# Mutating an antibody Fv against ribose 5-phosphate isomerase B

The starting design is an antibody Fv that the prediction cannot place with confidence on its target, ribose 5-phosphate isomerase B. Every reported effect rests on a computed assessment of a predicted interface, so neither structures nor outcomes are measured.

Target: MIAVASDHGGFDLKQEVMAFLEEKGYEYKDFGCYDKKSVDYPDYARTVADKVLSKEAEFGILICGTGIGISIAANRIPGIRAALCSECFSAQATREHNNANILALGGRTVGPEVAKKIVETFLETPFSQDERHQRRIDGIEGKASGQQ

Starting design: VH: DVQLQESGPSLVKPSQTLSLTCSVTGDSITNGAWSWIRKFPGNRLEYMGYVYYNGDTYYNPSLKSRISITRDTSKNQYYLDLNSVTTEDTATYYCANGDLEYWGQGTLVTVSA VL: DIVLTQSPATLSVTPGNSVSLSCRASQSVNIGLHWYQQKSHESPRLLIKYADELASGIPSRFRGRGRGTRFRLSINSVETEDFGMYFCQQDLLRPYTFGGGTKLEIK

The two are predicted to dock like this:
């Protein structure tokens, strides 16, 4: 299952991404709706992160205006490696090298057709299993004991 | 079929540590997340915390760092330790998987002098 | 913490009639609201996940609806095995919380 969320800046792009996920047969769940009075984009980031960490979701997709703020929020959560991608090379590289578990997109900076390609590349690219990359991931994670 | 089973003492004295074991069959505890929940007298449920597939944990802040959840992947078991218990910790304790679809049978733990 | 308020606290019903149970969140939980049944001396049983998705093996007479702060669980044509406690639970915002429950009992 793919966990998907956005704020207002990412809402329209999120609709296009979900339509693409449905077309391709991915199971997904939309966790980010327009409830401005109750939840900010950091709360959406944490909700998607919790689903990824519990393995209820295989991956997360987080969308805001530029993708920057929601990726920063997600990356403050131990065990999350959120990658802001604006093109397919970055999407492929972050999966192969960083074993990223959340994709971040900018709804105002990336068009729908490019976003669909980024999403497809991210979801279909396996982690390389390279020990050098795993060692660097371990350094990022602070050996798992660095959680807050 | 995933099955969970709680085990441990039914009576604990105040100020001691409550220690429980959850034995899991039908799935590996290295998949997903694994939770502890308790039900107080009067039907109030509290989500105590969980351990992720990679060993990282989350604890309800209401437990004020008294809680520890650990695991032994070789035995496919995970554990609850609740320190410095009081009579207010008397409850039925459940283990469950992360999305709370599969629950253990529950074990009543009474904290009494 | 998000407080989930369930109403009514007790609901008496004759088998064959339909009922609706309410759960209200102190702030939006979007669709991150789930429903559980617990009968006497049993563990909780997942009925509805994500506000409206019927859990595996649950009869279609159970139906969930809602989003945000207001949720309902409906039981169409209550059967004798449906009597017991019903809880809502949210997992959108940590700490995850449960409602106080509604007891469904025979009239």
């Amino acid at each position: 299952m793919i966990a998907v969320a956005s704020d207002h800046g990412g809402f329209d792009l999120k609709q296009e991404v979900m339509a693409f996920l449905e077309e391709k047969g991915y199971e997904y769940k939309d966790f980010g709706c327009y409830d401005k009075k109750s939840v900010d984009y950091p709360d959406y980031a944490r909700t998607v992160a919790d689903k990824v960490l519990s393995k209820e979701a295989e991956f997360g997709i987080l969308i805001c205006g530029t993708g920057i703020g929601i990726s920063i929020a997600a990356n403050r959560i131990p065990g999350i490696r959120a990658a802001l991608c604006s093109e397919c090379f970055s999407a492929q590289a972050t999966r192969e090298h960083n074993n990223a578990n959340i994709l971040a997109l900018g709804g105002r900076t990336v068009g729908p057709e490019v976003a669909k390609k980024i999403v497809e590349t991210f979801l279909e690219t396996p982690f390389s299993q390279d020990e050098r990359h795993q060692r660097r991931i371990d350094g990022i994670e602070g050996k798992a004991s660095g959680q807050q | 079929d995933v099955q969970l089973q709680e085990s441990g003492p039914s009576l604990v004295k105040p100020s001691q540590t409550l220690s429980l074991t959850c034995s899991v069959t039908g799935d590996s505890i290295t998949n997903g997340a694994w939770s502890w929940i308790r039900k107080f007298p009067g039907n109030r449920l509290e989500y105590m915390g969980y351990v992720y597939y990679n060993g990282d944990t989350y604890y309800n802040p209401s437990l004020k760092s008294r809680i520890s959840i650990t695991r032994d992947t070789s035995k496919n078991q995970y554990y609850l330790d609740l320190n410095s218990v009081t009579t207010e910790d008397t409850a039925t304790y459940y283990c469950a998987n992360g999305d709370l679809e599969y629950w253990g049978q529950g074990t009543l733990v009474t904290v009494s002098a | 913490d998000i407080v989930l308020t369930q109403s009514p606290a007790t609901l008496s019903v004759t088998p064959g009639n339909s009922v609706s149970l309410s759960c209200r969140a102190s702030q939006s939980v979007n669709i991150g609201l789930h429903w559980y049944q617990q009968k006497s001396h049993e563990s909780p049983r997942l009925l509805i996940k994500y506000a409206d998705e019927l859990a595996s093996g649950i009869p279609s007479r159970f139906r969930g609806r809602g989003r945000g702060t207001r949720f309902r669980l409906s039981i169409n044509s209550v059967e004798t095995e449906d009597f017991g406690m019903y809880f809502c639970q949210q997992d959108l915002l940590r700490p995850y919380t449960f409602g106080g429950g509604t007891k469904l009992e025979i009239k």

Binder residues carry H: for the heavy chain or L: for the light chain, numbered sequentially along each. Unprefixed residues belong to the target. Each design is made from, and compared with, the best so far, called the parent sequence.

## L:N30L

L:N30L, in CDR-L1, ranks worse than the starting design, which remains the parent sequence. Neither asparagine nor leucine yields a reliable pose, so there are no contacts to explain the drop.

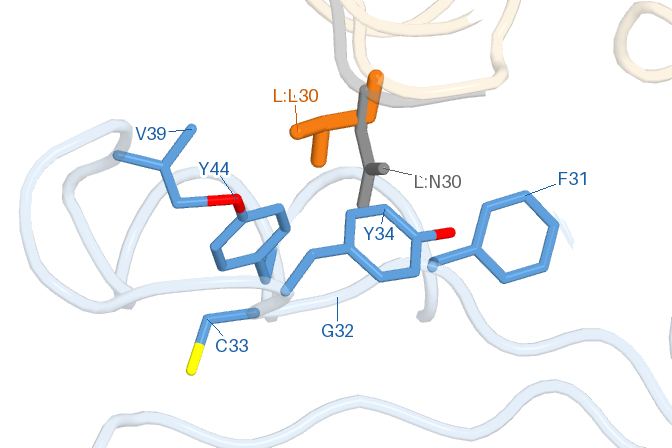
L:N30L near Phe31 and Tyr34, with the old side chain gray, the new one orange and target residues blue. Throughout, dashed lines are the polar contacts of just the one model drawn; only those that persist from model to model count as bonds in the text.

## L:N30S

L:N30S is predicted to strengthen binding and is carried forward. The Fv now takes a defined position, with L:Ser30 hydrogen bonding to the Phe31 backbone and to Tyr34, against which it also rests. A short side chain with a hydroxyl seems to suit this target loop better than asparagine or leucine.

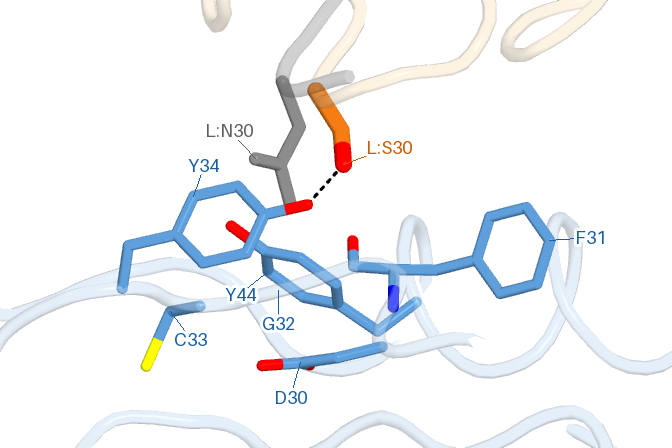
L:N30S beside Phe31, Gly32 and Tyr34.

## L:I31V/L:R94T

The pair L:I31V/L:R94T ranks far worse and is dropped. In the parent sequence, L:Ile31 of CDR-L1 lies against Lys29 and Phe31, while L:Arg94 of CDR-L3 forms a salt bridge with Asp50 and leans on the like-charged Arg46. With both shortened, the pose becomes uncertain again. Either mutation, or both, could be responsible.

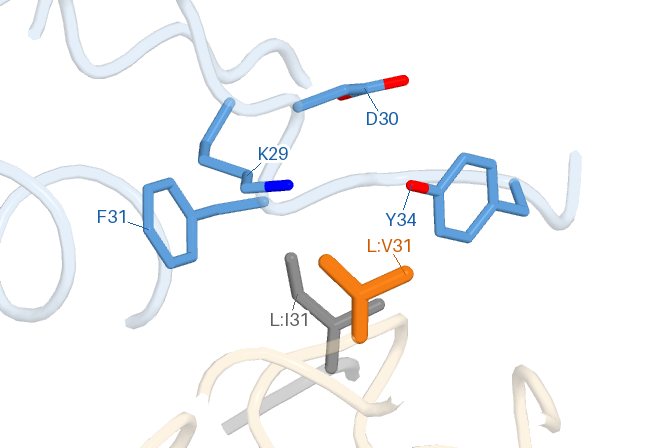
L:I31V among Lys29, Asp30, Phe31 and Tyr34.

## H:D56L

H:D56L, in CDR-H2, is predicted to boost binding and joins the parent sequence. The aspartate only grazes Pro78, whereas leucine packs against both Pro78 and Ser145. A proline ring offers a nonpolar surface, which probably suits a hydrocarbon side chain better than a carboxylate.

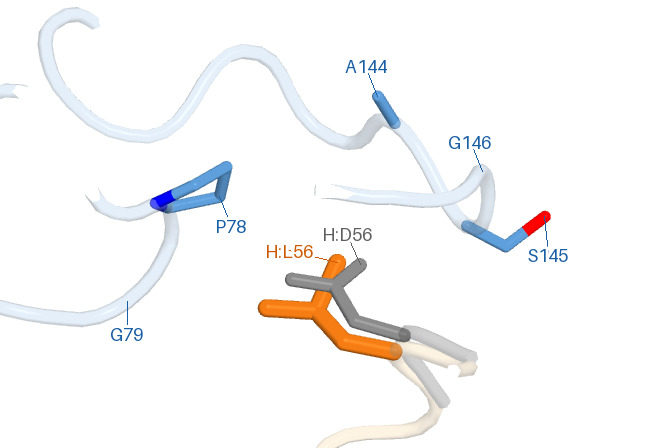
H:D56L next to Pro78, Gly79 and Ser145.

## L:E53W

With L:E53W, in CDR-L2, the design ranks worse, so the glutamate stays. Tryptophan lies against Glu27 and Lys29 but gives up the salt bridge to Lys29. Contacts from H:Leu56 to Ser145 and from L:Leu93 to Asp43 also disappear. The added surface apparently does not repay the lost charge pair.

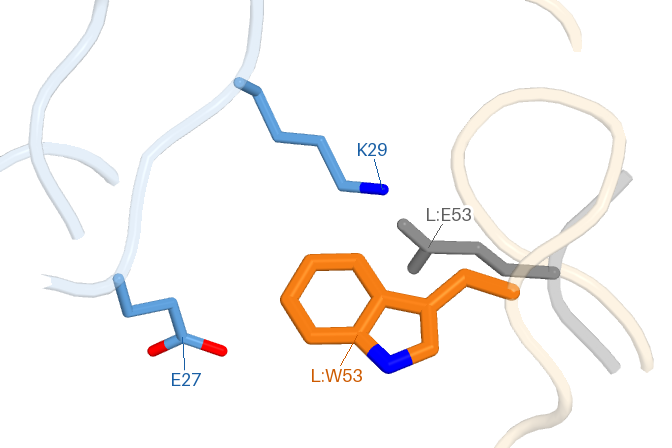
L:E53W facing Glu27 and Lys29.

## H:D99L

H:D99L, in CDR-H3, leaves predicted binding about unchanged and is not kept. The aspartate sits close to the like-charged Glu56, and leucine replaces that pairing with packing. However, the salt bridge from L:Lys49 to Glu56 is lost, as is the H:Leu56 contact with Ser145, so gains and losses may cancel.

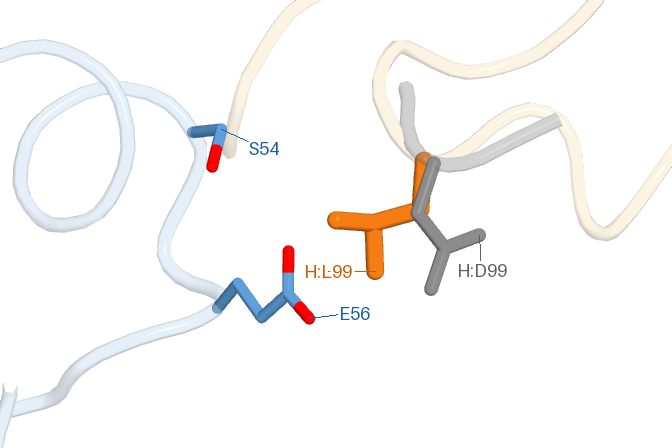
H:D99L near Ser54 and Glu56.

## H:N31E/H:D99A

Together, H:N31E/H:D99A are predicted to strengthen binding, and both are carried forward. In CDR-H1, H:Asn31 has no lasting contact, and the new glutamate just reaches Lys55. H:Ala99 rests against Glu56 without the aspartate's charge. The same two contacts are lost as with leucine, and L:Glu53 now sits near the like-charged Glu27.

Because leucine also removes the charge without a gain, charge relief alone is an incomplete explanation. Alanine's small size or the new glutamate may contribute.

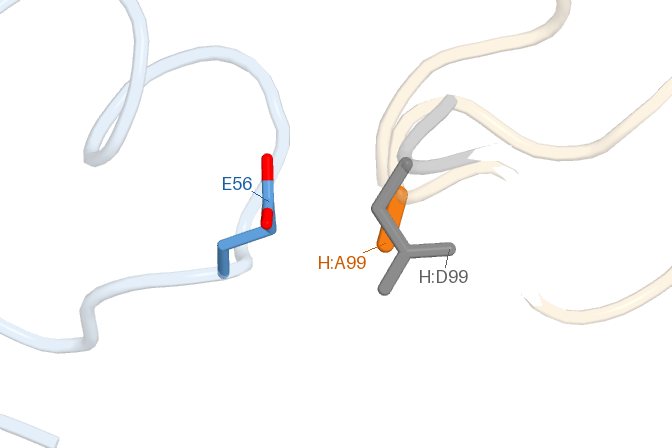
H:D99A beside Glu56.

## L:R94W

L:R94W ranks about level with the parent sequence, which keeps its arginine. Tryptophan makes no consistent target contact, removing both the Asp50 salt bridge and the awkward proximity to Arg46. Meanwhile H:Tyr50 gains hydrogen bonds to Arg46 and Asp50, and H:Tyr52 packs against Asp50. These neighbors may compensate, suggesting that the salt bridge is replaceable here.

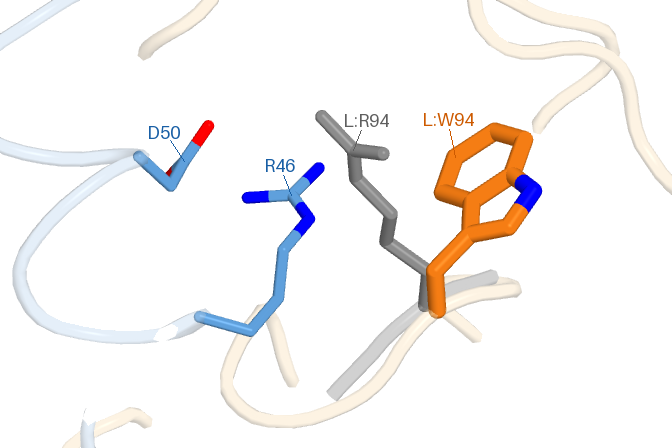
L:R94W near Arg46 and Asp50.

## H:G32Y/H:Y52L

H:G32Y/H:Y52L is predicted to diminish binding and is set aside. In CDR-H1, H:Gly32 skims Leu53, Ser54 and Lys55, while its tyrosine replacement packs against Lys55. In CDR-H2, H:Tyr52 hydrogen bonds to Asp50 and covers Leu53 and Ser54, but leucine retains only Leu53.

L:Tyr50 gains contact with Lys51, but L:Arg94 loses its Asp50 salt bridge and L:Ser30 its packing on Phe31. Losing two polar links to Asp50 is a plausible cost, though the mutations cannot be separated.

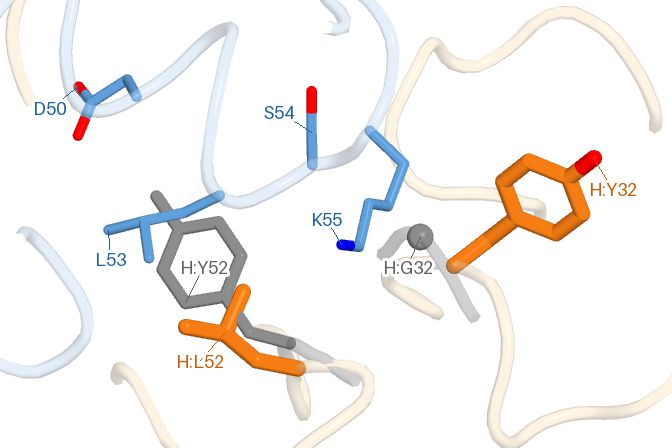
H:Y52L and H:G32Y along Asp50, Leu53, Ser54 and Lys55.

## H:Y50R

H:Y50R, in CDR-H2, ranks far better and becomes part of the parent sequence. Tyrosine only brushes Asp50, and arginine only brushes Ser54. Elsewhere, L:Tyr50 gains packing on Lys51, while H:Tyr53 loses Lys55 and L:Arg94 loses its packing on Arg46. A positive charge in the vicinity of Asp50 might help, but these contacts do not explain so large a gain.

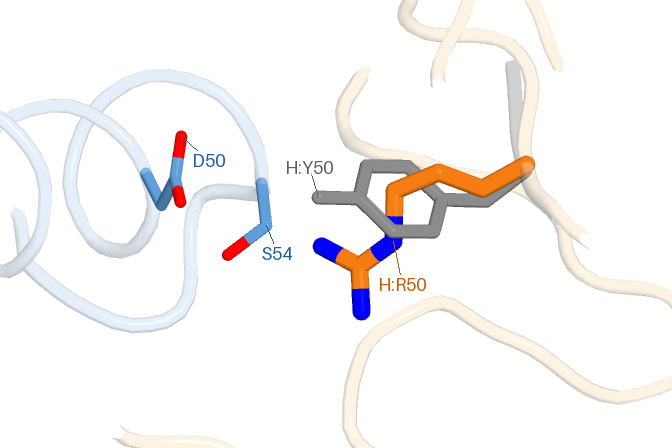
H:Y50R near Asp50 and Ser54.

## H:I29V

Predicted binding holds about steady with H:I29V, and the parent sequence stands. Neither side chain at this CDR-H1 position keeps contact with the target, which fits the lack of effect. The loss of a contact between L:Ile31 and Asp30 appears to matter little.

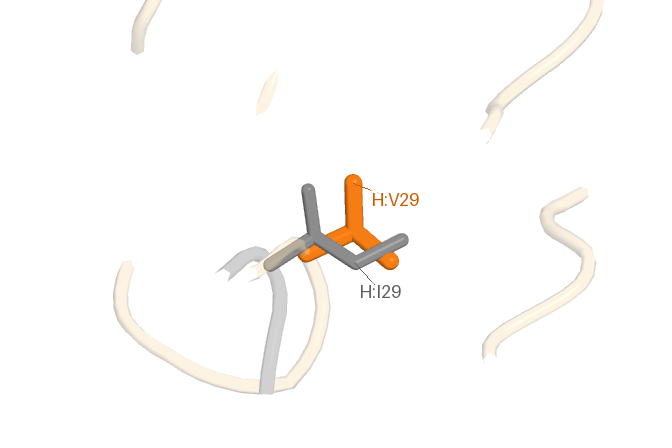
H:I29V, with no target residue close enough to be drawn.

## H:G32L/L:L93Q

The combination H:G32L/L:L93Q is predicted to weaken binding sharply and is discarded. H:Leu32 just reaches Lys55 and loses glycine's light contact with Leu53 and Ser54. In CDR-L3, L:Leu93 packs against Asp43, whereas glutamine finds no stable partner. L:Ile31 also loses Asp30, although H:Tyr53 regains Lys55. Bulk at H:32, lost packing at L:93, or both may account for the drop.

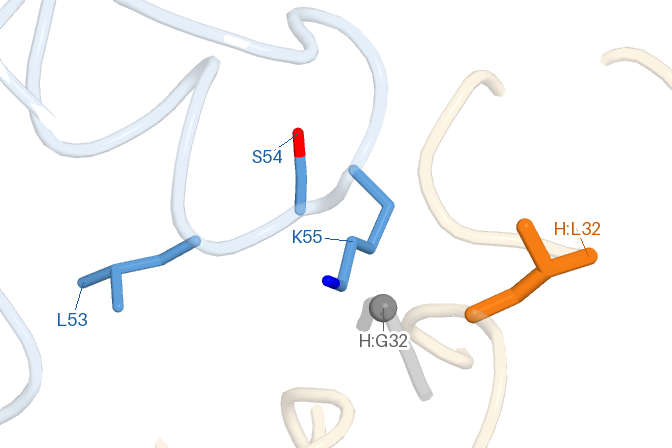
H:G32L beside Leu53, Ser54 and Lys55.

## H:G98N/L:S30M

H:G98N/L:S30M ranks far worse, leaving the parent sequence unchanged. In CDR-H3, H:Gly98 hardly reaches Glu56, while asparagine hydrogen bonds to Ser54 and Glu56. L:Met30 packs against Phe31, Tyr34 and Tyr44 but lacks serine's hydrogen bonds to the Phe31 backbone and Tyr34. H:Ala99 loses Glu56, and L:Tyr50 loses Met1 while gaining packing on Glu56.

The result fits the earlier preference for serine over leucine at L:30, but the asparagine may share the blame despite its new hydrogen bonds.

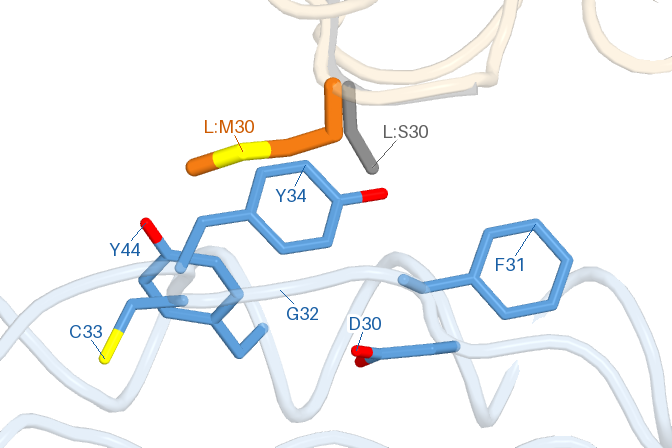
L:S30M among Phe31, Tyr34 and Tyr44.

## L:G32A/L:L93F

L:G32A/L:L93F is predicted to boost binding, and both mutations are kept. In CDR-L1, alanine reaches Phe31, where glycine has no regular contact. L:Phe93 preserves leucine's packing on Asp43 and extends it to Tyr44, and L:Arg94 again lies against Arg46.

More nonpolar contact with two target aromatic rings seems to outweigh losing the L:Ser30 hydrogen bond to Tyr34, the L:Ile31 contact with Asp30 and the L:Leu92 packing on Thr47. Each mutation's share is unknown.

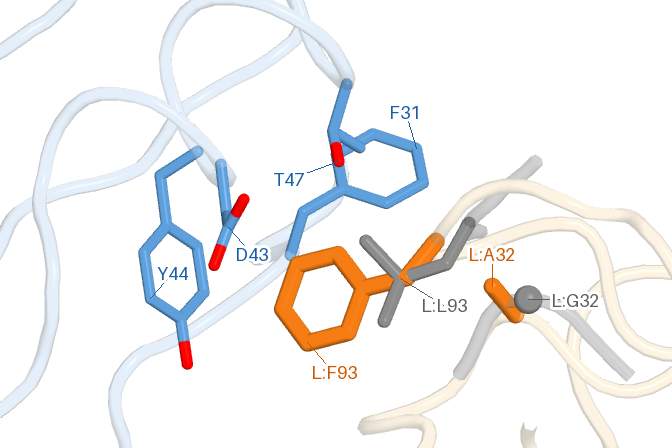
L:L93F and L:G32A near Phe31, Asp43, Tyr44 and Thr47.

## H:Y53F

H:Y53F, in CDR-H2, makes little difference to the ranking and is not adopted. Both rings pack against Leu53, so the tyrosine hydroxyl appears dispensable.

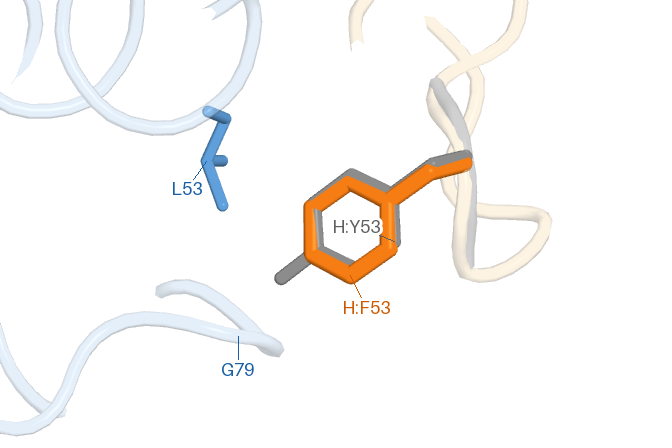
H:Y53F near Leu53 and Gly79.

## H:N54Q

The CDR-H2 mutation H:N54Q is predicted to weaken binding, so asparagine is retained. H:Asn54 hydrogen bonds to the Pro78 backbone, while glutamine loses that bond and merely grazes Glu141. L:Tyr50 also loses its hydrogen bond to Glu56. One extra methylene probably carries the amide past its partner.

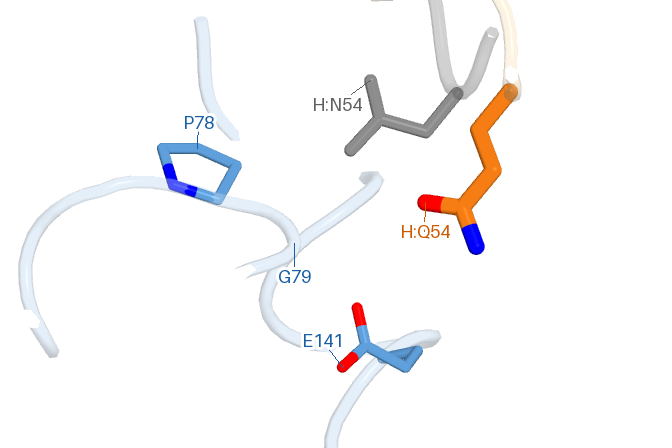
H:N54Q near Pro78, Gly79 and Glu141.

## H:Y52A/H:G98N

H:Y52A/H:G98N ranks worse and is not carried forward. Alanine loses tyrosine's Asp50 hydrogen bond and Ser54 packing, keeping only a faint contact with Leu53. H:Asn98 packs against Ser54, this time without hydrogen bonds. H:Arg50 gains a salt bridge to Asp50 and H:Tyr53 reaches Lys55, while L:Tyr50 loses Met1.

Two like-charge pairings also disappear, L:Glu53 with Glu27 and L:Asp91 with Glu56, yet these changes do not rescue the design. The missing tyrosine is a plausible cause, but neither mutation is tested alone.

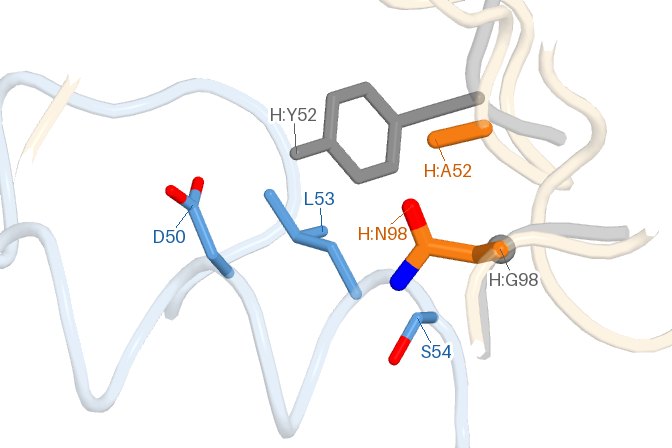
H:Y52A and H:G98N along Asp50, Leu53 and Ser54.

## The final design

The best design combines H:N31E/H:Y50R/H:D56L/H:D99A with L:N30S/L:G32A/L:L93F. It ranks far better than the start, and its interface is predicted with confidence.

Final sequence: VH: DVQLQESGPSLVKPSQTLSLTCSVTGDSITEGAWSWIRKFPGNRLEYMGRVYYNGLTYYNPSLKSRISITRDTSKNQYYLDLNSVTTEDTATYYCANGALEYWGQGTLVTVSA VL: DIVLTQSPATLSVTPGNSVSLSCRASQSVSIALHWYQQKSHESPRLLIKYADELASGIPSRFRGRGRGTRFRLSINSVETEDFGMYFCQQDLFRPYTFGGGTKLEIK

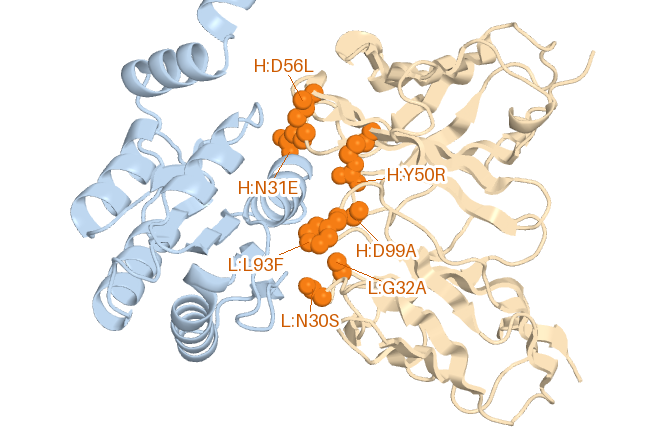
The whole final complex, with the target pale blue, the binder pale orange and side chains that differ from the start as orange spheres.

## What the predictions favor

Around Phe31 and Tyr34, the predictions favor a small hydrogen-bonding serine at L:30, flanked by nonpolar L:Ile31 and L:Ala32. L:Tyr50 spans Met1, Lys29, Phe31 and Lys51 and hydrogen bonds to Lys51 and Glu56. Acidic side chains meet the target's lysines, L:Glu53 pairing with Lys29 and L:Asp91 with Lys51.

Along the helix from Asp43 to Ser54, the favored design puts an aromatic ring at L:93 against Asp43 and Tyr44, and surrounds Asp50 with H:Tyr52, L:Tyr96 and L:Arg94, the last seemingly replaceable. Tyrosine or phenylalanine at H:53 covers Leu53. Arginine is strongly preferred to tyrosine at H:50, for unclear reasons. Pro78 takes a short amide at H:54 against its backbone and a nonpolar leucine at H:56. H:Ala99 beside Glu56 is favored in combination with H:Glu31.

The predictions argue against long hydrophobic residues at L:30, a longer amide at H:54 and trading the L:53 salt bridge for bulk. Enlarging H:Gly32 or H:Gly98, shrinking H:Tyr52, making L:93 polar, and shortening L:Ile31 together with L:Arg94 also look unfavorable, though that evidence comes only from paired mutations.